Client: The target is ribonuclease P protein component 4: MRRNRGKKPEHQIRIAKERILILFDEAAKMVKEDSALANRYVALARKIGMRYNVRLPTNLKRKVCKYCKAFLQPGVTSSVRLKNGCVRVKCFNCNKMIFYPLRQRDK

The starting binder is a nanobody: QVQLVESGGGLVQAGDSLRLSCAASGRTDDLIVMGWFRQAPGKERERVASIILWLDATDYADSVKGRFTISRDNAKRTLYLQMNTLKPEDTAVYYCAAWDDSRREYWGQGTQVTVSS

Predicted complex (target, then binder):
Amino acid sequence: MRRNRGKKPEHQIRIAKERILILFDEAAKMVKEDSALANRYVALARKIGMRYNVRLPTNLKRKVCKYCKAFLQPGVTSSVRLKNGCVRVKCFNCNKMIFYPLRQRDK
Amino acid sequence: QVQLVESGGGLVQAGDSLRLSCAASGRTDDLIVMGWFRQAPGKERERVASIILWLDATDYADSVKGRFTISRDNAKRTLYLQMNTLKPEDTAVYYCAAWDDSRREYWGQGTQVTVSS
């Protein structure tokens, strides 16, 4: 499906970025009470990014499970451990593991 | 570049509390993990506590769980370690460490904590 994708006014891009941040903040506030609603907030933030060609910052992208797109909150919808120089995130919605190495091997 | 400066160490009695601070400066926006490590004389450096910054997730060594608390102040770019119910075996040089998105690691100079019986 092709978006209607002419050049967006700069103020609309700025508002889109701001709305993305707000939606992630609201997801964090809601996830303990209603994780499905938190997931919908981050899904909306991702749709806004696609509509306005705004990439999510890496720190926000990592708050969403890359497999099932659930919002990740340690102790609620995920567990997080640092082990053997690697951050290990388990998503409780799909039970998959995400790994983030902290050091380059073979320096 | 990131610089880390620890403070708050000292000599205390067993059972006392002590709070360590780590001031981060430079290009800190790319940091993804920060933590506290310690090294006692003649021993390997060991992890005490860490925080995964994008999730605000904390992790602790078993030996300090329930006694130590890691926290941070994003506005001041400062990492803290609250150490309660200190024991002589907590005696060590405590180091602040950080890792960025490019897998670079940064260390402070360390601060001495000495717990007497």

How does it sit?

Consultant: Every structure and every conclusion about binding here is computed, not measured. Numbering runs sequentially along each chain, not by an antibody scheme. In CDR2, I52, W54, L55 and A57 cover a largely hydrophobic target surface including P74, V80, V87 and Y100. CDR1's I32 and V33 and CDR3's W99 gather around target L102. Binder D101 and E105 form salt bridges with target R62 and R103, respectively.

Client: In the first round, does the V33→M variant hold onto the target as well as before?

Consultant: No, it is predicted to hold on far less well. This CDR1 valine rests against target L102, while methionine yields no reliable binding pose. The longer side chain may not fit.

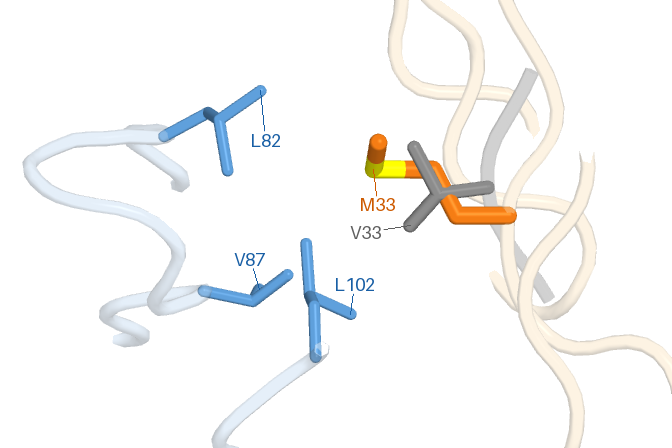
V33→M near target L82, V87 and L102, with the old side chain gray, the new one orange and target residues blue. The close-ups each come from a single predicted structure, whose polar contacts are dashed; a bond that most other predictions lack is treated as absent in the text.

Client: Is W54→Y an upgrade?

Consultant: No, a large predicted downgrade. The CDR2 tryptophan contacts target N59, R62, V87 and Y100 and hydrogen-bonds to R62's backbone. Tyrosine leaves the placement uncertain; perhaps its hydroxyl lands where it has no partner.

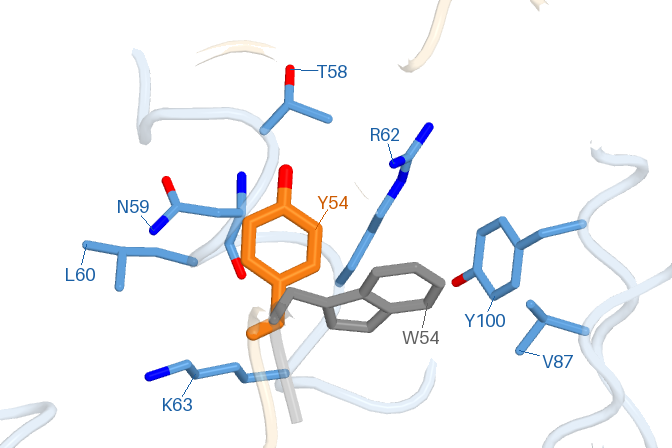
W54→Y, laid onto the earlier pose, near target N59, R62, V87 and Y100.

Client: How would you categorise L55→H?

Consultant: Affinity-reducing, by prediction. The CDR2 leucine touches target K63, P74 and V80; histidine keeps only the latter two. A polar ring probably suits this greasy patch less well.

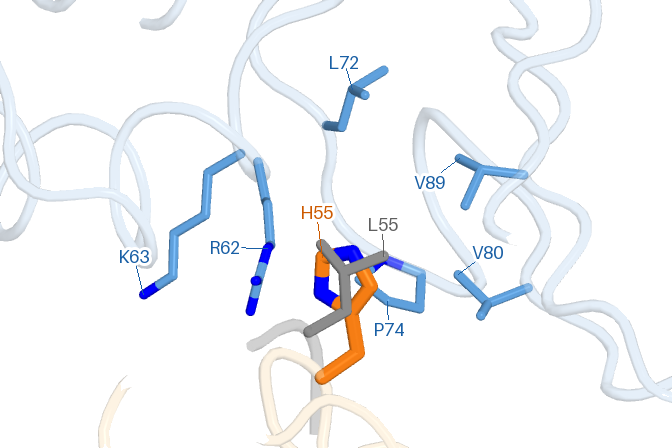
L55→H near target K63, P74 and V80.

Client: Does the I52→V variant lose affinity?

Consultant: No, it gains predicted affinity and becomes the running best. Valine, one carbon smaller, keeps this CDR2 position against target V80 and V87, while binder E105 loses its salt bridge to target R103. The contacts don't explain the gain, though a smaller residue may seat more easily.

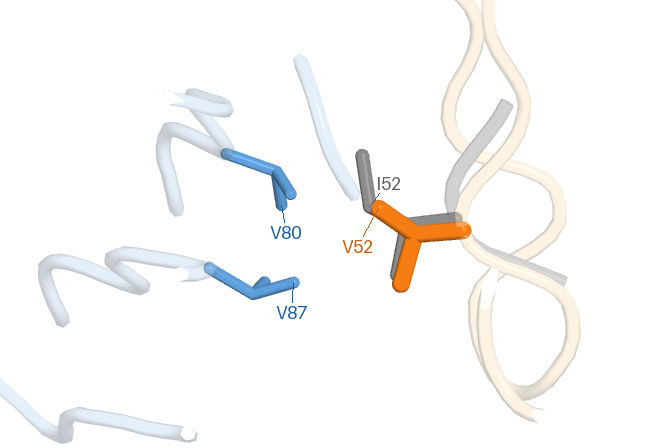
I52→V beside target V80 and V87.

Client: With S50→N, D101→Y and R103→F, does the binder hold on as well?

Consultant: No, far less well in the model, which finds no dependable pose. Previously, CDR2's S50 grazes target L82, while in CDR3, D101 pairs with target R62 and R103 lies along target P101, L102 and R103. Losing the salt bridge could matter, but the substitutions can't be judged separately.

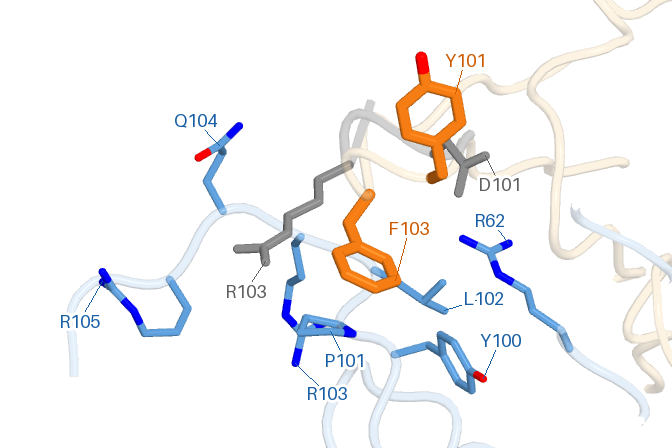
R103→F and D101→Y, laid onto the earlier pose, near target R62, P101, L102 and R103.

Client: Is V33→A an upgrade?

Consultant: No, a predicted downgrade. Alanine still touches target L102, and binder R103 adds packing and a backbone hydrogen bond with target Q104. With methionine also faring badly, I infer that valine fills this space about right.

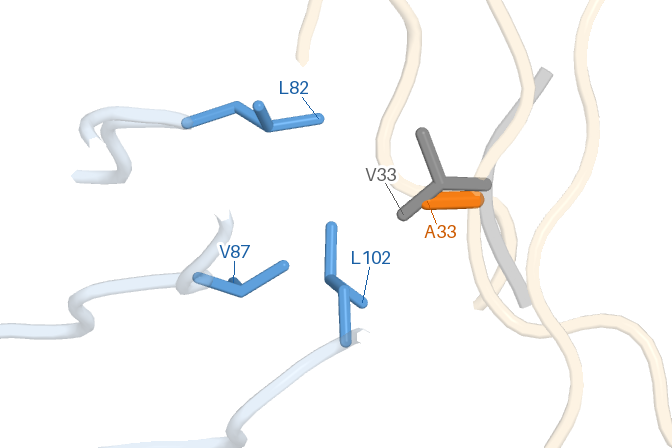
V33→A near target L82, V87 and L102.

Client: Which category does W54→F fall into?

Consultant: Affinity-enhancing, as predicted, so it joins V52 in the running best. Phenylalanine keeps target R62 and Y100 but gives up N59, V87 and the hydrogen bond to R62. Its backbone now bonds to target K63, and binder V33 reaches target L82. A compact ring without tyrosine's hydroxyl may settle in better.

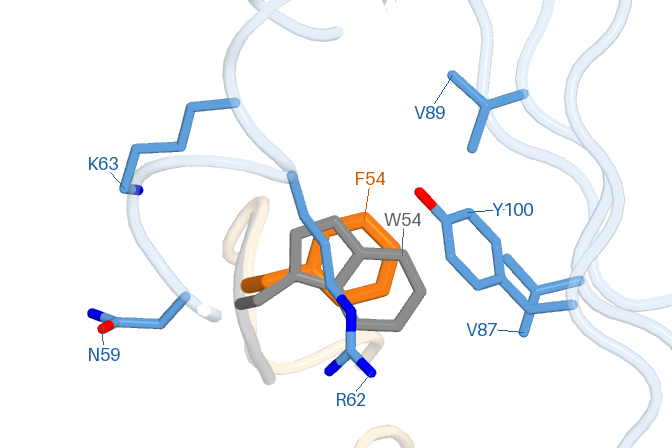
W54→F among target N59, R62, K63, V87 and Y100.

Client: Does L55→Y cost affinity?

Consultant: Yes, much of the predicted affinity is lost. Tyrosine touches the same target residues as leucine does in the running best: K63, L72, P74, V80 and V89. However, both contacts newly gained by binder F54 and V33 disappear, suggesting that the bulkier ring displaces its neighbours.

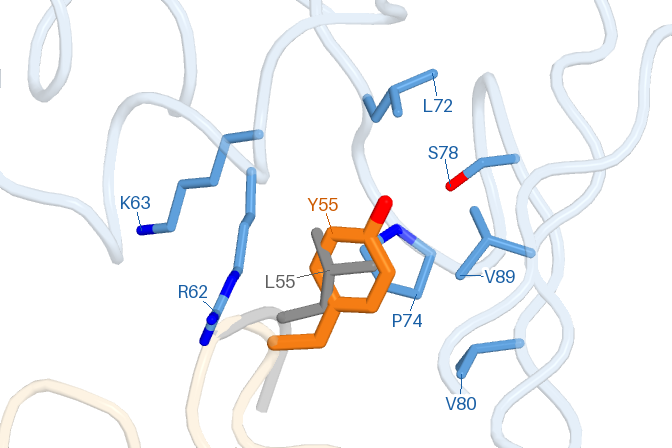
L55→Y among target K63, L72, P74, V80 and V89.

Client: Does a variant with I32→Q, F54→L and D101→F grip as well as the running best?

Consultant: No, its predicted grip is far weaker, with no trustworthy pose. It changes a hydrophobic contact with target L102, the ring against target R62 and Y100, and the salt bridge to R62. Any of these could be responsible.

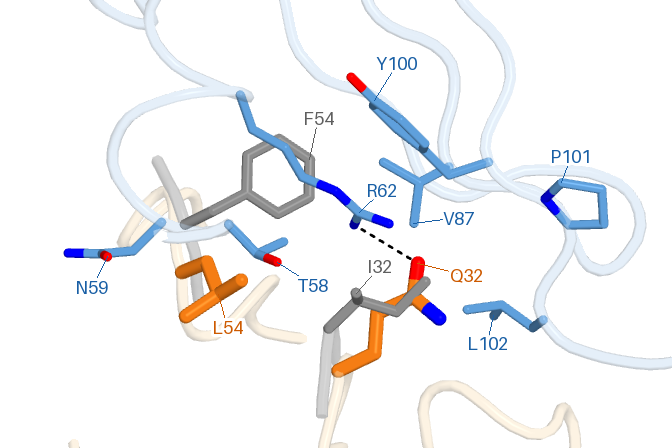
F54→L and I32→Q near target R62, Y100 and L102.

Client: Are I32→V, S50→V and D101→N together an upgrade?

Consultant: No, a computed downgrade. V32 only brushes target L102 and R62, V50 makes fuller contact with target L82, and neutral N101 replaces the salt bridge to R62 with a hydrogen bond. Binder F54 gains target N59 but loses its bond to K63, and binder V33 leaves L82. Weaker charge pairing is one plausible cause.

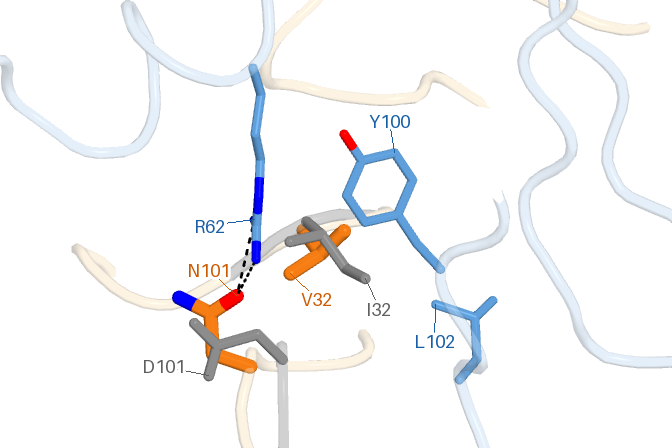
I32→V and D101→N near target R62, Y100 and L102.

Client: How do you classify F54→I?

Consultant: Strongly affinity-reducing in the prediction. Phenylalanine lies against target R62 and Y100, whereas isoleucine gives no convincing pose. Being hydrophobic seems insufficient here; a flat ring probably matters.

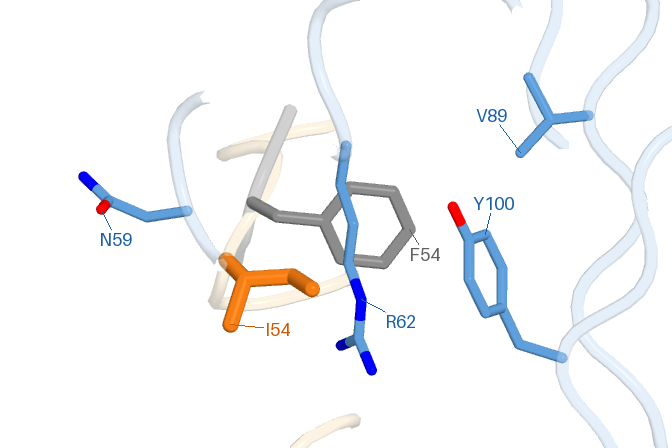
F54→I near target N59, R62, V89 and Y100.

Client: Is affinity lost with I32→F, R103→W and R104→D?

Consultant: Yes, the predicted loss is large, and the pose is unresolved. Beforehand, binder I32 contacts target L102, binder R103 runs along target P101 to Q104, and CDR3's R104 skims L102. Two big rings could crowd this stretch, but the charge reversal confounds that reading.

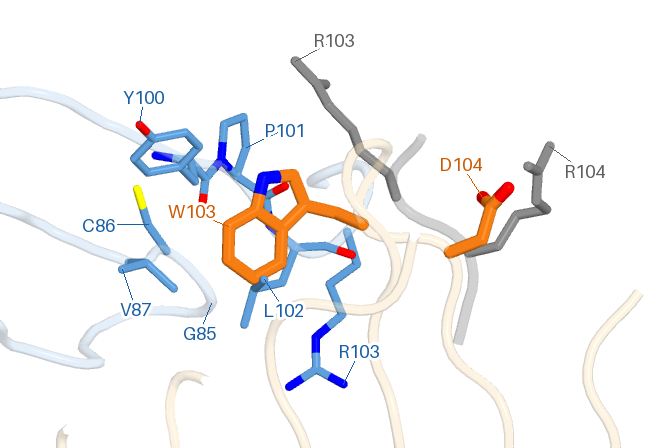
R103→W and R104→D, laid onto the earlier pose, near target Y100, P101, L102 and R103.

Client: With A57→V, R103→L and E105→D, does it hold on as well as before?

Consultant: Yes, and even better by prediction, so all three enter the running best. CDR2's V57 keeps alanine's contacts with target P74 and V80. Binder L103 covers target Y100 and P101 instead of P101 to Q104. Where CDR3's E105 hardly meets target R103, D105 lies against target Q104 and R105 and hydrogen-bonds to the latter's backbone.

The pose shifts too. Binder D30 and framework R45 gain hydrogen bonds to target T58 and Q104, respectively, and binder I32 moves from target L102 to Y100. Binder V33 lets go of target L82, and V52 of target V80. Shedding an arginine beside a basic loop may help, but no substitution can take the credit alone.

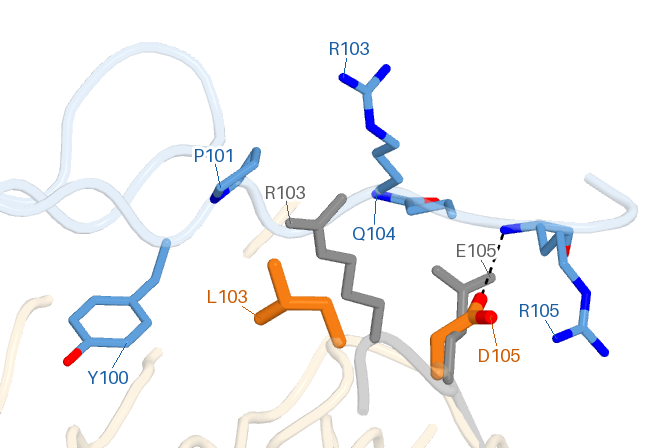
R103→L and E105→D, with the old binder laid onto the new pose, near target Y100, P101, Q104 and R105.

Client: Is the combination of D29→T, S50→K and D101→T an upgrade?

Consultant: No, a steep predicted downgrade, without a credible pose. CDR1's D29 and CDR2's S50 only graze target T58 and L82, but binder D101 now touches T58 and bridges to both target K61 and R62. Removing two acids and adding a lysine probably suits this basic target poorly.

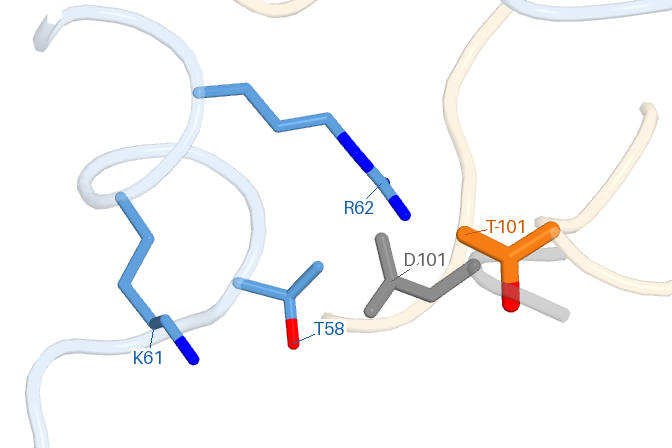
D101→T near target T58, K61 and R62.

Client: What category fits L103→W?

Consultant: Sharply affinity-reducing, as modelled. Leucine nestles against target Y100 and P101; tryptophan gives no secure placement, perhaps because it is too bulky for that spot.

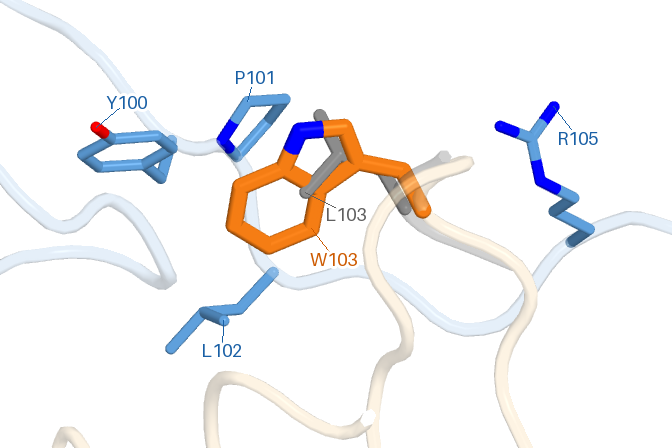
L103→W near target Y100, P101 and L102.

Client: Does the V57→L variant lose affinity?

Consultant: Yes, a great deal in the prediction, and no clear pose remains. Alanine and valine both fit against target P74 and V80, so leucine presumably reaches too far.

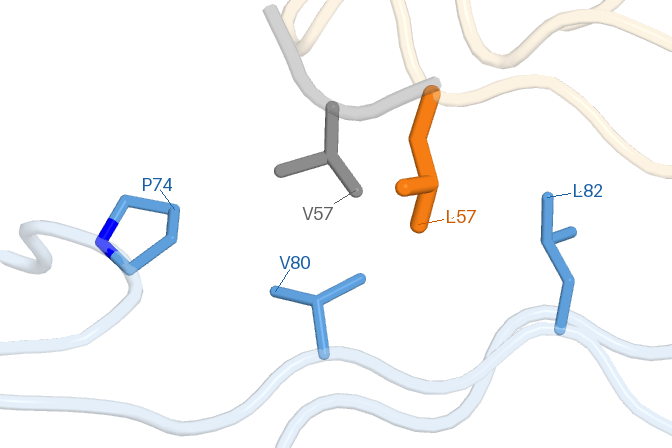
V57→L near target P74, V80 and L82.

Client: Does the binder hold on as well with V33→I, L55→I and D59→A?

Consultant: No, it is expected to hold far less well, and its position is uncertain. In the running best, V33 meets target L102, L55 meets target L72, P74 and V89, and CDR2's D59 meets target L82. Even modest shape changes may upset close packing, though the culprit is unknown.

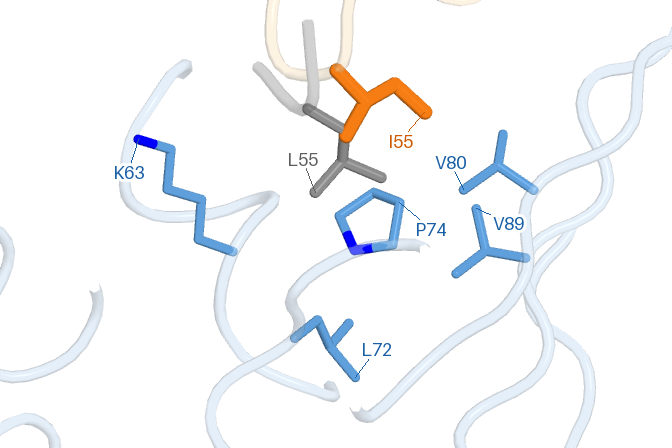
L55→I near target L72, P74 and V89.

Client: Are L31→F, V57→T and L103→R an upgrade?

Consultant: No, a large predicted downgrade. CDR1's L31 has no stable contact, and phenylalanine merely brushes target R62. The more polar T57 keeps target V80 but loses P74, while binder R103 leaves target Y100 to lie along P101 to Q104 again.

The pose moves: binder I32, F54 and L55 gain target L102, V89 and V80, respectively. The hydrogen bonds from binder D30 and R45 go, as does framework R47's contact with target L82. Partly undoing the earlier three-substitution gain may explain the drop.

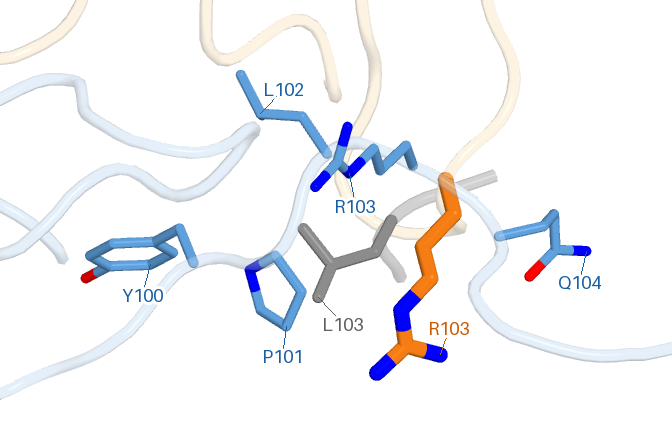
L103→R near target Y100, P101, L102, R103 and Q104.

Client: Which design is best overall?

Consultant: The one carrying I52→V, W54→F, A57→V, R103→L and E105→D. It has a confidently modelled interface and is predicted to bind far better than the start: QVQLVESGGGLVQAGDSLRLSCAASGRTDDLIVMGWFRQAPGKERERVASIVLFLDVTDYADSVKGRFTISRDNAKRTLYLQMNTLKPEDTAVYYCAAWDDSLRDYWGQGTQVTVSS

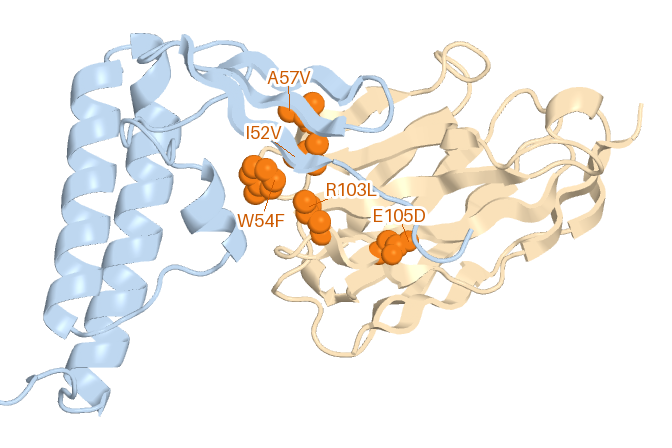
The final complex, with the target pale blue, the binder pale orange and side chains that differ from the start as orange spheres.

Client: So what does this target want from a binder?

Consultant: The predictions favor closely sized hydrophobic side chains, flanked by acids. In CDR2, that means V52 against target V87, F54 against target R62 and Y100, L55 against target L72, P74 and V89, and V57 against target P74 and V80. Binder V33 suits target L102, and L103 suits target Y100 and P101.

They also favor binder D101 facing target K61 and R62, and D105 beside target Q104 and R105, although neither acid is tested alone. Avoid longer or shorter replacements at binder position 33, tyrosine or isoleucine at 54, polar rings at 55, leucine at 57 and tryptophan at 103. Fit appears to matter more than added bulk.